Nanobody substitutions at a site on ketosteroid isomerase

An arginine on a helix of ketosteroid isomerase from Actinomycetes is the hub of this site, where the starting nanobody meets it with aromatic, amide and acidic side chains. All structures and changes in binding described here come from computation, not experiment.

Target sequence: MTARTTPTVRGTAHTGGRRTSAGCAAVGERTIHGVTHREFTKLPELYAEDAVVEHPFAPVGSPERLLRGRDELREHFSRVLTRGLDMRAEDLLVHETADPEVIIAEFNYRGRVAATAEPIEIACVFVIRLRDGRIVSSRDHAHRAASPPGSC

Starting nanobody: QVQLVESGGGLVQAGGSLRLSCAASGFTSNNYGMWWYRQAPGKEREWVAAINIGTGGTWYADSVKGRFTISRDNAKNTVYLQMNSLKPEDTAVYYCNVDELLGNGYGRYYWGQGTQVTVSA

Computed backbone of the complex, before any changes:
Amino acid sequence: MTARTTPTVRGTAHTGGRRTSAGCAAVGERTIHGVTHREFTKLPELYAEDAVVEHPFAPVGSPERLLRGRDELREHFSRVLTRGLDMRAEDLLVHETADPEVIIAEFNYRGRVAATAEPIEIACVFVIRLRDGRIVSSRDHAHRAASPPGSC
Amino acid sequence: QVQLVESGGGLVQAGGSLRLSCAASGFTSNNYGMWWYRQAPGKEREWVAAINIGTGGTWYADSVKGRFTISRDNAKNTVYLQMNSLKPEDTAVYYCNVDELLGNGYGRYYWGQGTQVTVSA
Repeated sequence: MTARTTPTVRGTAHTGGRRTSAGCAAVGERTIHGVTHREFTKLPELYAEDAVVEHPFAPVGSPERLLRGRDELREHFSRVLTRGLDMRAEDLLVHETADPEVIIAEFNYRGRVAATAEPIEIACVFVIRLRDGRIVSSRDHAHRAASPPGSC
Repeated sequence: QVQLVESGGGLVQAGGSLRLSCAASGFTSNNYGMWWYRQAPGKEREWVAAINIGTGGTWYADSVKGRFTISRDNAKNTVYLQMNSLKPEDTAVYYCNVDELLGNGYGRYYWGQGTQVTVSA
């Protein structure tokens, strides 16, 4: 069996104090930015057919807590679109790890609920495993900051 | 408390039409999605159509585009699925589902009891 990974097993030296495997970081970035855009039909293609995505902070019993396979991901991304959230990923920082297949992304989704203009901010840490240019697993830790008292 | 009541299922010949209704109550906001799903015997549940109550946006599965129309009457808190040009393969239990956006950013899902649609050849 031939081991096949992205072209770079470890990140090379780069400017700005950030290290990336170019292929892994790029896939991670496309996924993170694409969740909030109308490209939901293409997002499942970033995942392996049998990929596993967890949302560890989702309520127990939520169908979002564990998603198996590209078909469940396609449904999930469609649901995200139907929620009417107008937000962008900001403050993205991608970390390489000692395992060349694993990256950790820190970022925030910020924006508004489209129907009400209510502000929304979700702090995120995603732990993503990639193989052959596709996400094979991801643990998407996401937490929405509580609104201050007196806001609607 | 959120409650979902489906109605409008029945027996119809191929080429016929039915309109399903899902009456919803207990919601405190207008920012949620309403979904129609269906499940035929021995098959996995599949998505059919969705609408965002607040924005009015609609989405359809490829298998029903052009034949089914989802719509809303917000005064009655009711969503409809107009099903035209029905085929035997549309035979299934049809479920209403609400995807309510929670304050924590996740969805909370509510399911109706389902209504049977049977399309005879």

Numbering runs sequentially along each chain rather than by an antibody scheme. The arginine is target R79, contacted by binder W35, Y37, N97, D99 and Y109. Substitutions are always in the binder, and each mutant is built from and compared with the baseline, the best design up to that point.

1. W59->T in CDR2 and L101->Y in CDR3 replace side chains that rest against target T82 and L85, respectively. The variant is a weaker predicted binder than the baseline and is dropped. It cannot be placed reliably on the target. Lost tryptophan surface or crowding by tyrosine could be responsible.

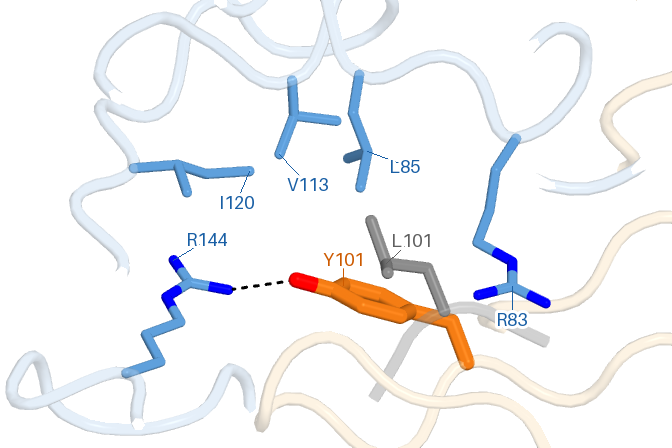
L101->Y near target R83, L85, V113, I120 and R144, with the old side chain gray, the new one orange and target residues blue. These views use one predicted model apiece and draw its polar contacts as dashes; a bond that most other predictions lack is treated as absent in the text.

2. G103->P and Y109->F both lie in CDR3. The G103 backbone hydrogen-bonds to target R144, while Y109 lies against target P63 and R79 and hydrogen-bonds to R83. Predicted affinity turns out higher, and this mutant becomes the baseline. P103 only grazes R144, and F109 gives up the R83 bond but adds contact with target E64. Proline may stiffen the loop, or phenylalanine may sit better; the two effects are not separated.

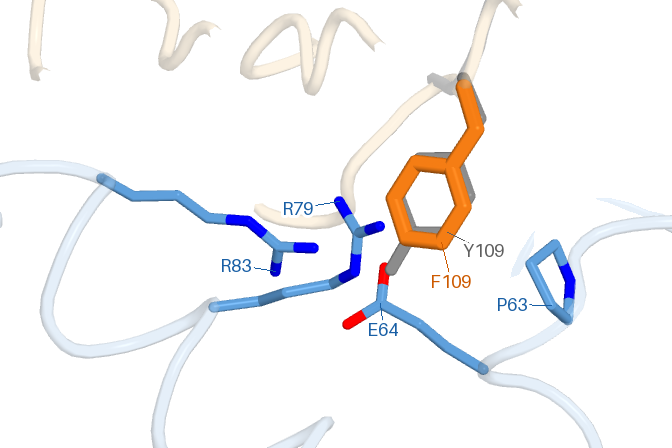
Y109->F among target P63, E64, R79 and R83.

3. G57->Q alters a CDR2 position with no consistent target contact. The outcome for modelled engagement is essentially no change, and the baseline stands. Glutamine also finds no partner, which probably explains the indifference, although binder T55 gains contact with target A114.

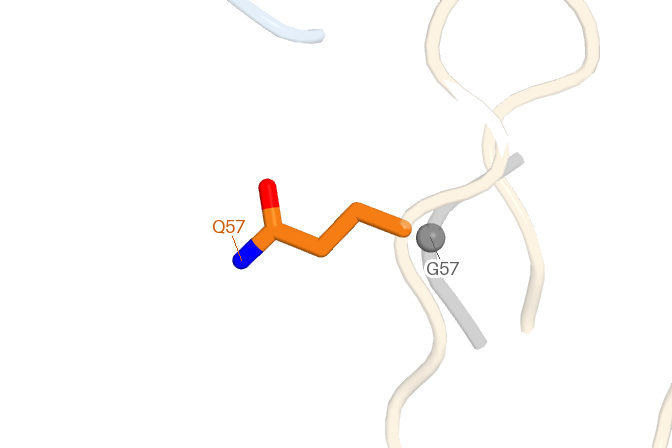
G57->Q, with no target residue near enough to be drawn.

4. G33->A in CDR1 accompanies G54->A in CDR2. G33 has no lasting contact, and G54 brushes target A115. The variant is a stronger predicted binder, and both alanines are carried forward. A33 now skims target T82, and A54 still only brushes A115. Such marginal contacts explain little; reduced backbone flexibility at either position is a possible cause.

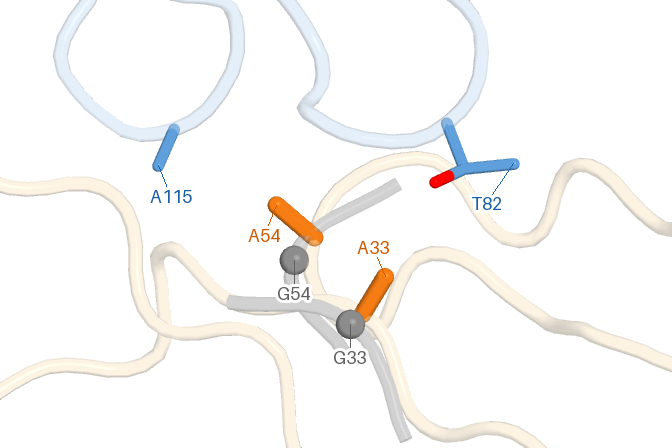
G54->A and G33->A near target T82 and A115.

5. L101->F enlarges a side chain that now lies against target R83 and L85. Computed affinity is about unchanged, so leucine stays. F101 keeps R83 but not L85, and binder D99 loses its packing against R83. The extra bulk appears to buy nothing.

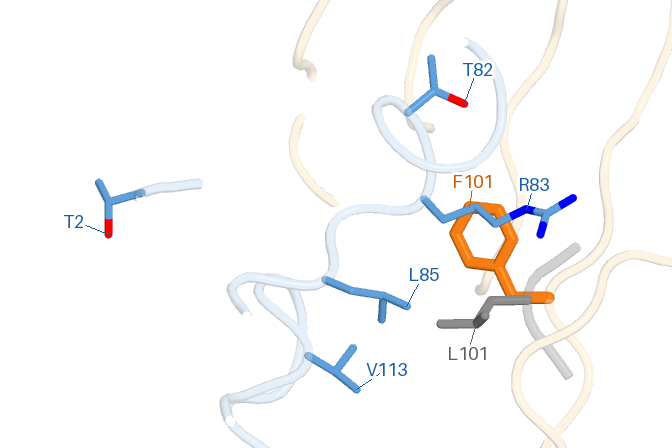
L101->F with target T2, T82, R83, L85 and V113.

6. Y106->F and G107->E change adjacent CDR3 residues. Y106 nestles against target H55, F57, A58 and P59, and the G107 backbone hydrogen-bonds to target E64. The predicted result is a large loss of engagement, and the pair is rejected. No dependable complex emerges. A glutamate beside E64 could be repelled, though this mutant alone cannot apportion blame.

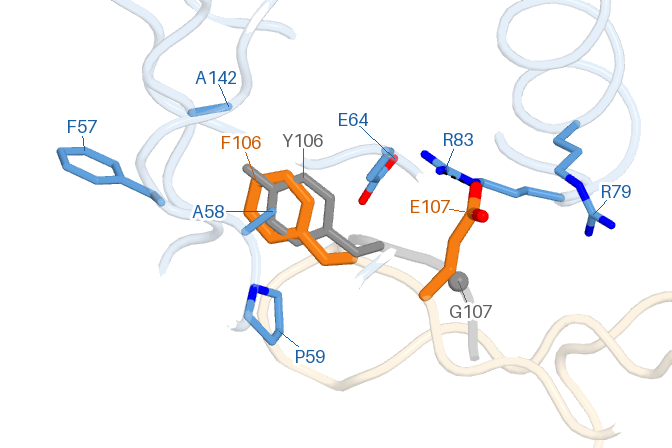
Y106->F and G107->E with target F57, A58, P59, E64, R79, R83 and A142.

7. P103->Y replaces a proline whose backbone hydrogen-bonds to target R144 in the current baseline, and Y106->L removes the ring from the H55 to P59 patch. The variant is a far weaker predicted binder and is discarded. Its placement is uncertain. Leucine may cover the patch poorly, or the loop may not accommodate tyrosine at 103.

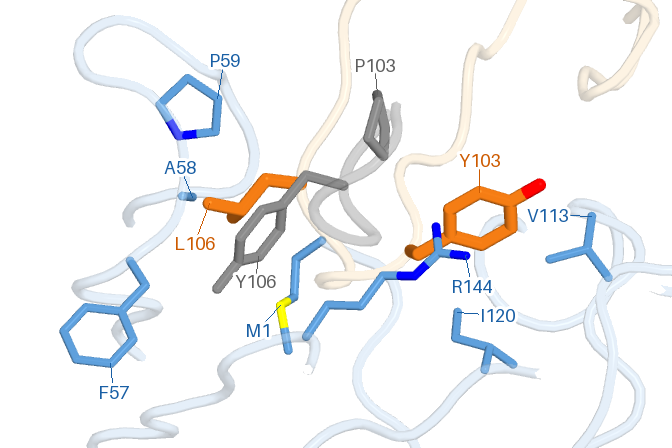
Y106->L and P103->Y, laid onto the earlier design's pose, with target M1, F57, A58, P59, V113, I120 and R144.

8. A33->L enlarges a residue at the edge of target T82, and F109->K replaces the ring lying against target P63, E64 and R79. Predicted affinity is much lower, and neither is kept. The model settles on no trustworthy arrangement. Lysine would bring positive charge near target R79 and R83, and leucine might crowd T82; either could contribute.

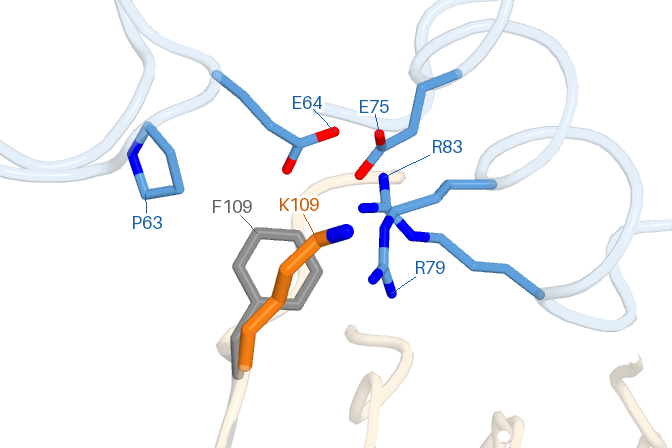
F109->K, laid onto the earlier design's pose, with target P63, E64, E75, R79 and R83.

9. Y106->F, now alone, removes the hydroxyl from the ring that meets target H55, F57, A58 and P59. Modelled engagement is effectively the same, and tyrosine is retained. F106 holds H55, A58 and P59 while exchanging F57 for E64. The hydroxyl thus seems dispensable, which points to G107->E as the main liability in mutant 6.

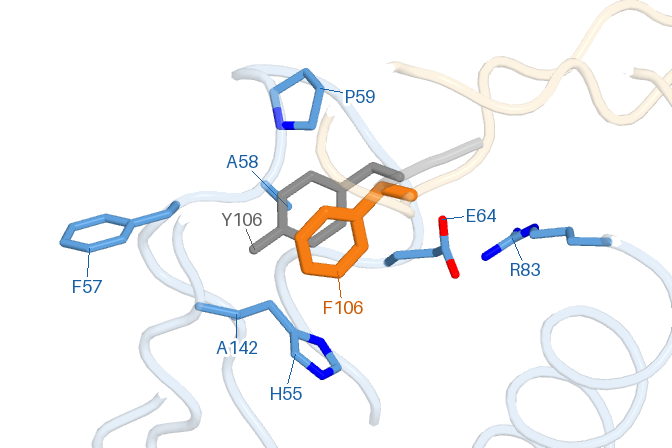
Y106->F with target H55, F57, A58, P59, E64, R83 and A142.

10. P103->G and F109->Y reverse mutant 2, replacing the proline bonded to target R144 and the ring against P63, E64 and R79. This variant is predicted to bind more weakly, so the baseline holds. G103 keeps the backbone bond, and Y109 regains its hydrogen bond to R83 but loses E64. The added bond apparently does not make up for what the proline, the phenylalanine or both provide.

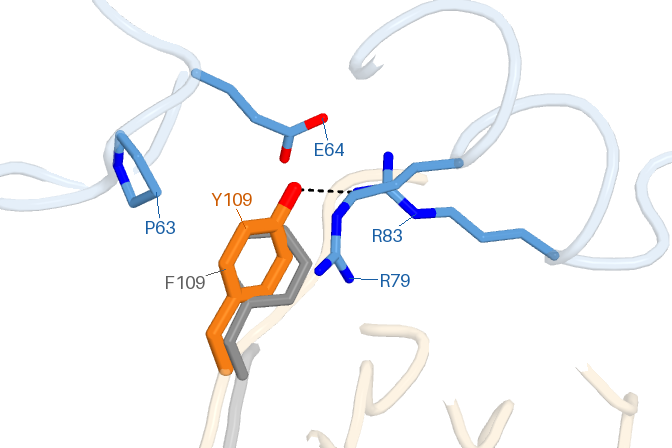
F109->Y with target P63, E64, R79 and R83.

11. G107->D adds a side chain to the glycine whose backbone bonds to target E64. Computed affinity falls sharply, and glycine stays. D107 forms a salt bridge with target R83 but sits close to the like charge of E64. Binder D99 and L101 lose packing against R83, and F109 loses E64. Repulsion and disturbance of these neighbours probably outweigh the bridge, consistent with mutant 6.

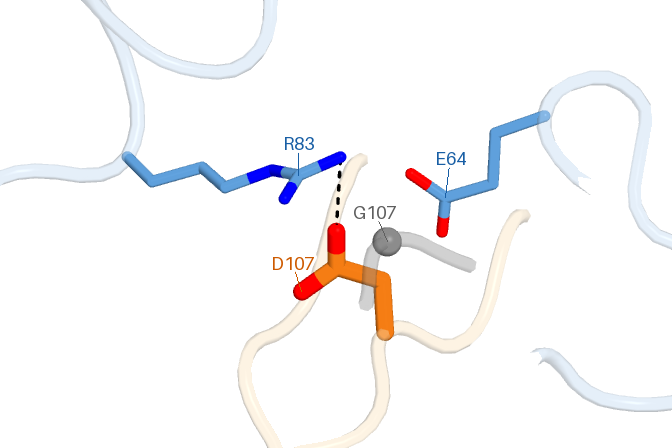
G107->D with target E64 and R83.

12. N97->D charges a CDR3 residue that hydrogen-bonds to target R79, while Y106->A strips the ring from the H55 to P59 patch. Predicted engagement suffers a large loss, and both are rejected. No reliable binding mode is found. Aspartate could in principle pair with R79, so the vacated patch is a plausible cause, but neither substitution is isolated.

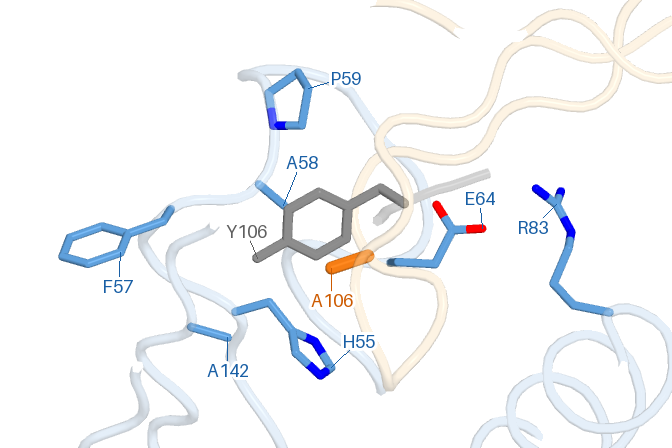
Y106->A with target H55, F57, A58, P59, E64, R83 and A142.

13. L101->V shortens the side chain touching target R83 and L85. The variant is a stronger predicted binder and becomes the baseline. Valine keeps both contacts. Binder P103 now leans on target R144, N104 hydrogen-bonds to the backbone of target F57, and Y106 trades P59 for A142. The compact, branched side chain seems to let the rest of CDR3 settle more closely.

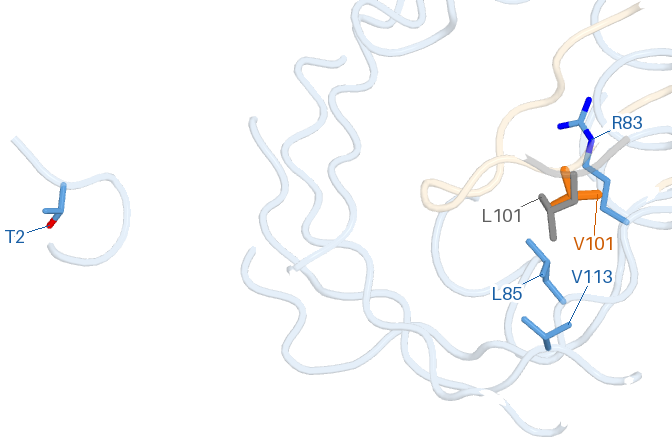
L101->V with target T2, R83, L85 and V113.

14. S29->T changes a CDR1 residue with no persistent contact, and V101->F replaces the valine against target R83 and L85. Predicted affinity is lower, and the pair is dropped. T29 remains unengaged, while F101 again misses L85. Binder Y106 picks up P59 and E64, but the N104 bond is lost, as is the packing of P103 against R144 and D99 against R83. Phenylalanine is the likelier cause, since it only matched leucine in mutant 5.

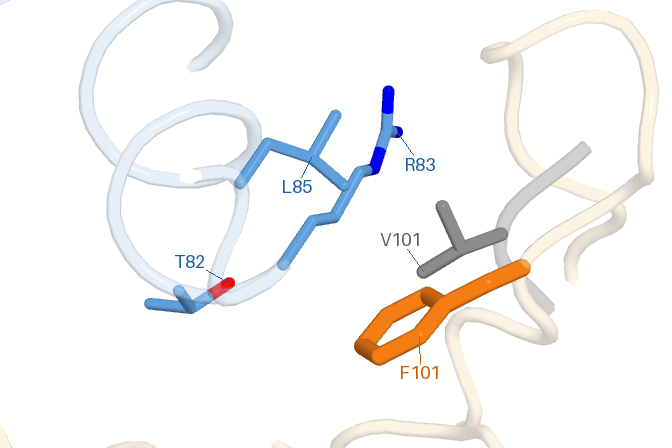
V101->F with target T82, R83 and L85.

15. N52->V removes a CDR2 amide that hydrogen-bonds to the backbone of target T82, and F109->M replaces the ring against P63, E64 and R79. Modelled engagement is much poorer, and the baseline is kept. V52 touches T82 without the bond, and M109 loses E64. Binder Y106 regains P59, but L102 loses it, V101 loses L85, and D99 loses packing against R83. The missing bond, the missing ring or both may loosen the interface.

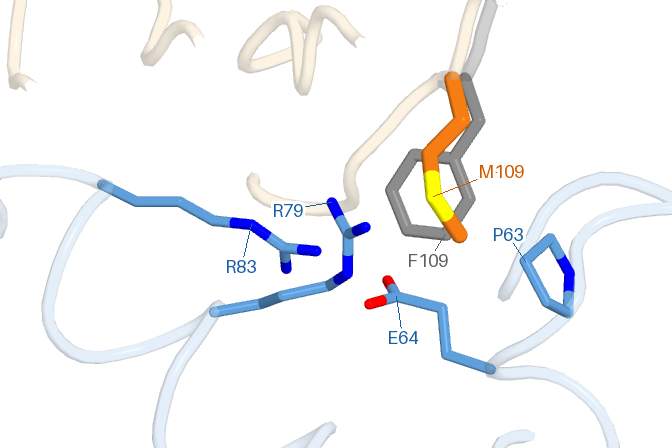
F109->M with target P63, E64, R79 and R83.

16. N97->Q lengthens the residue hydrogen-bonded to target R79, and D99->L removes the CDR3 carboxylate that forms salt bridges with R79 and R83. The variant is a far weaker predicted binder and is not adopted. Its position on the target is unresolved. Leaving both arginines without their acidic partner is a likely cause, although glutamine may also fit poorly.

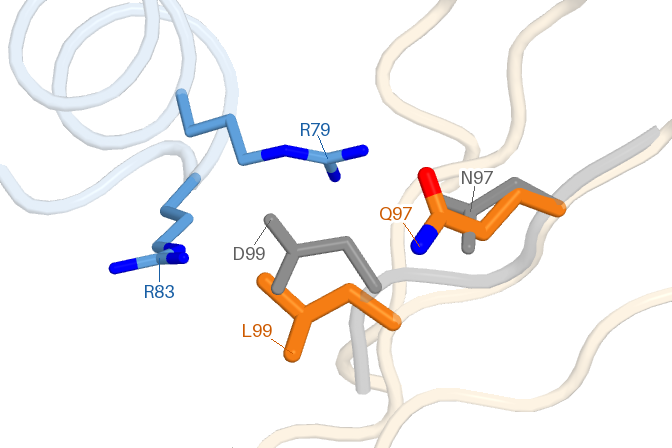
D99->L and N97->Q, laid onto the earlier design's pose, with target R79 and R83.

The best design overall is mutant 13, which carries G33->A, G54->A, L101->V, G103->P and Y109->F. Its interface is modelled with confidence, and its predicted binding is far stronger than that of the starting nanobody.

Final nanobody: QVQLVESGGGLVQAGGSLRLSCAASGFTSNNYAMWWYRQAPGKEREWVAAINIATGGTWYADSVKGRFTISRDNAKNTVYLQMNSLKPEDTAVYYCNVDEVLPNGYGRFYWGQGTQVTVSA

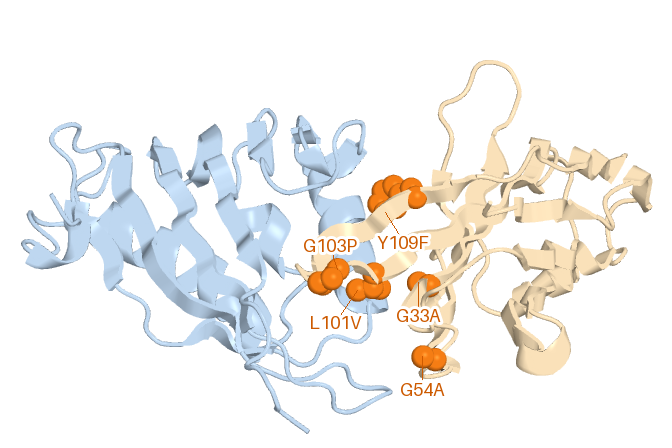
The final complex, with the target pale blue, the binder pale orange and side chains that differ from the start as orange spheres.

Against this target, the predictions favor meeting R79 and R83 with an acid at binder position 99, supported by hydrogen bonds to R79 from binder N97 and Y37. Binder W35 and W59 cover the helix around target T82, and binder N52 bonds to its backbone. These roles rest on modelled contacts and paired substitutions, since none of these residues is changed alone.

The clearest predicted preferences lie in CDR3: compact valine at 101 against target R83 and L85, and glycine at 107 beside target E64. At 106, either tyrosine or phenylalanine suits the patch around target H55 and A58. Proline at 103 with phenylalanine at 109 is favored as a pair, as are alanines at 33 and 54. The predictions argue against an acid at 107 and a ring in place of valine at 101. Less certainly, they also disfavor losing the charge at 99 or the aromatic rings at 106 and 109.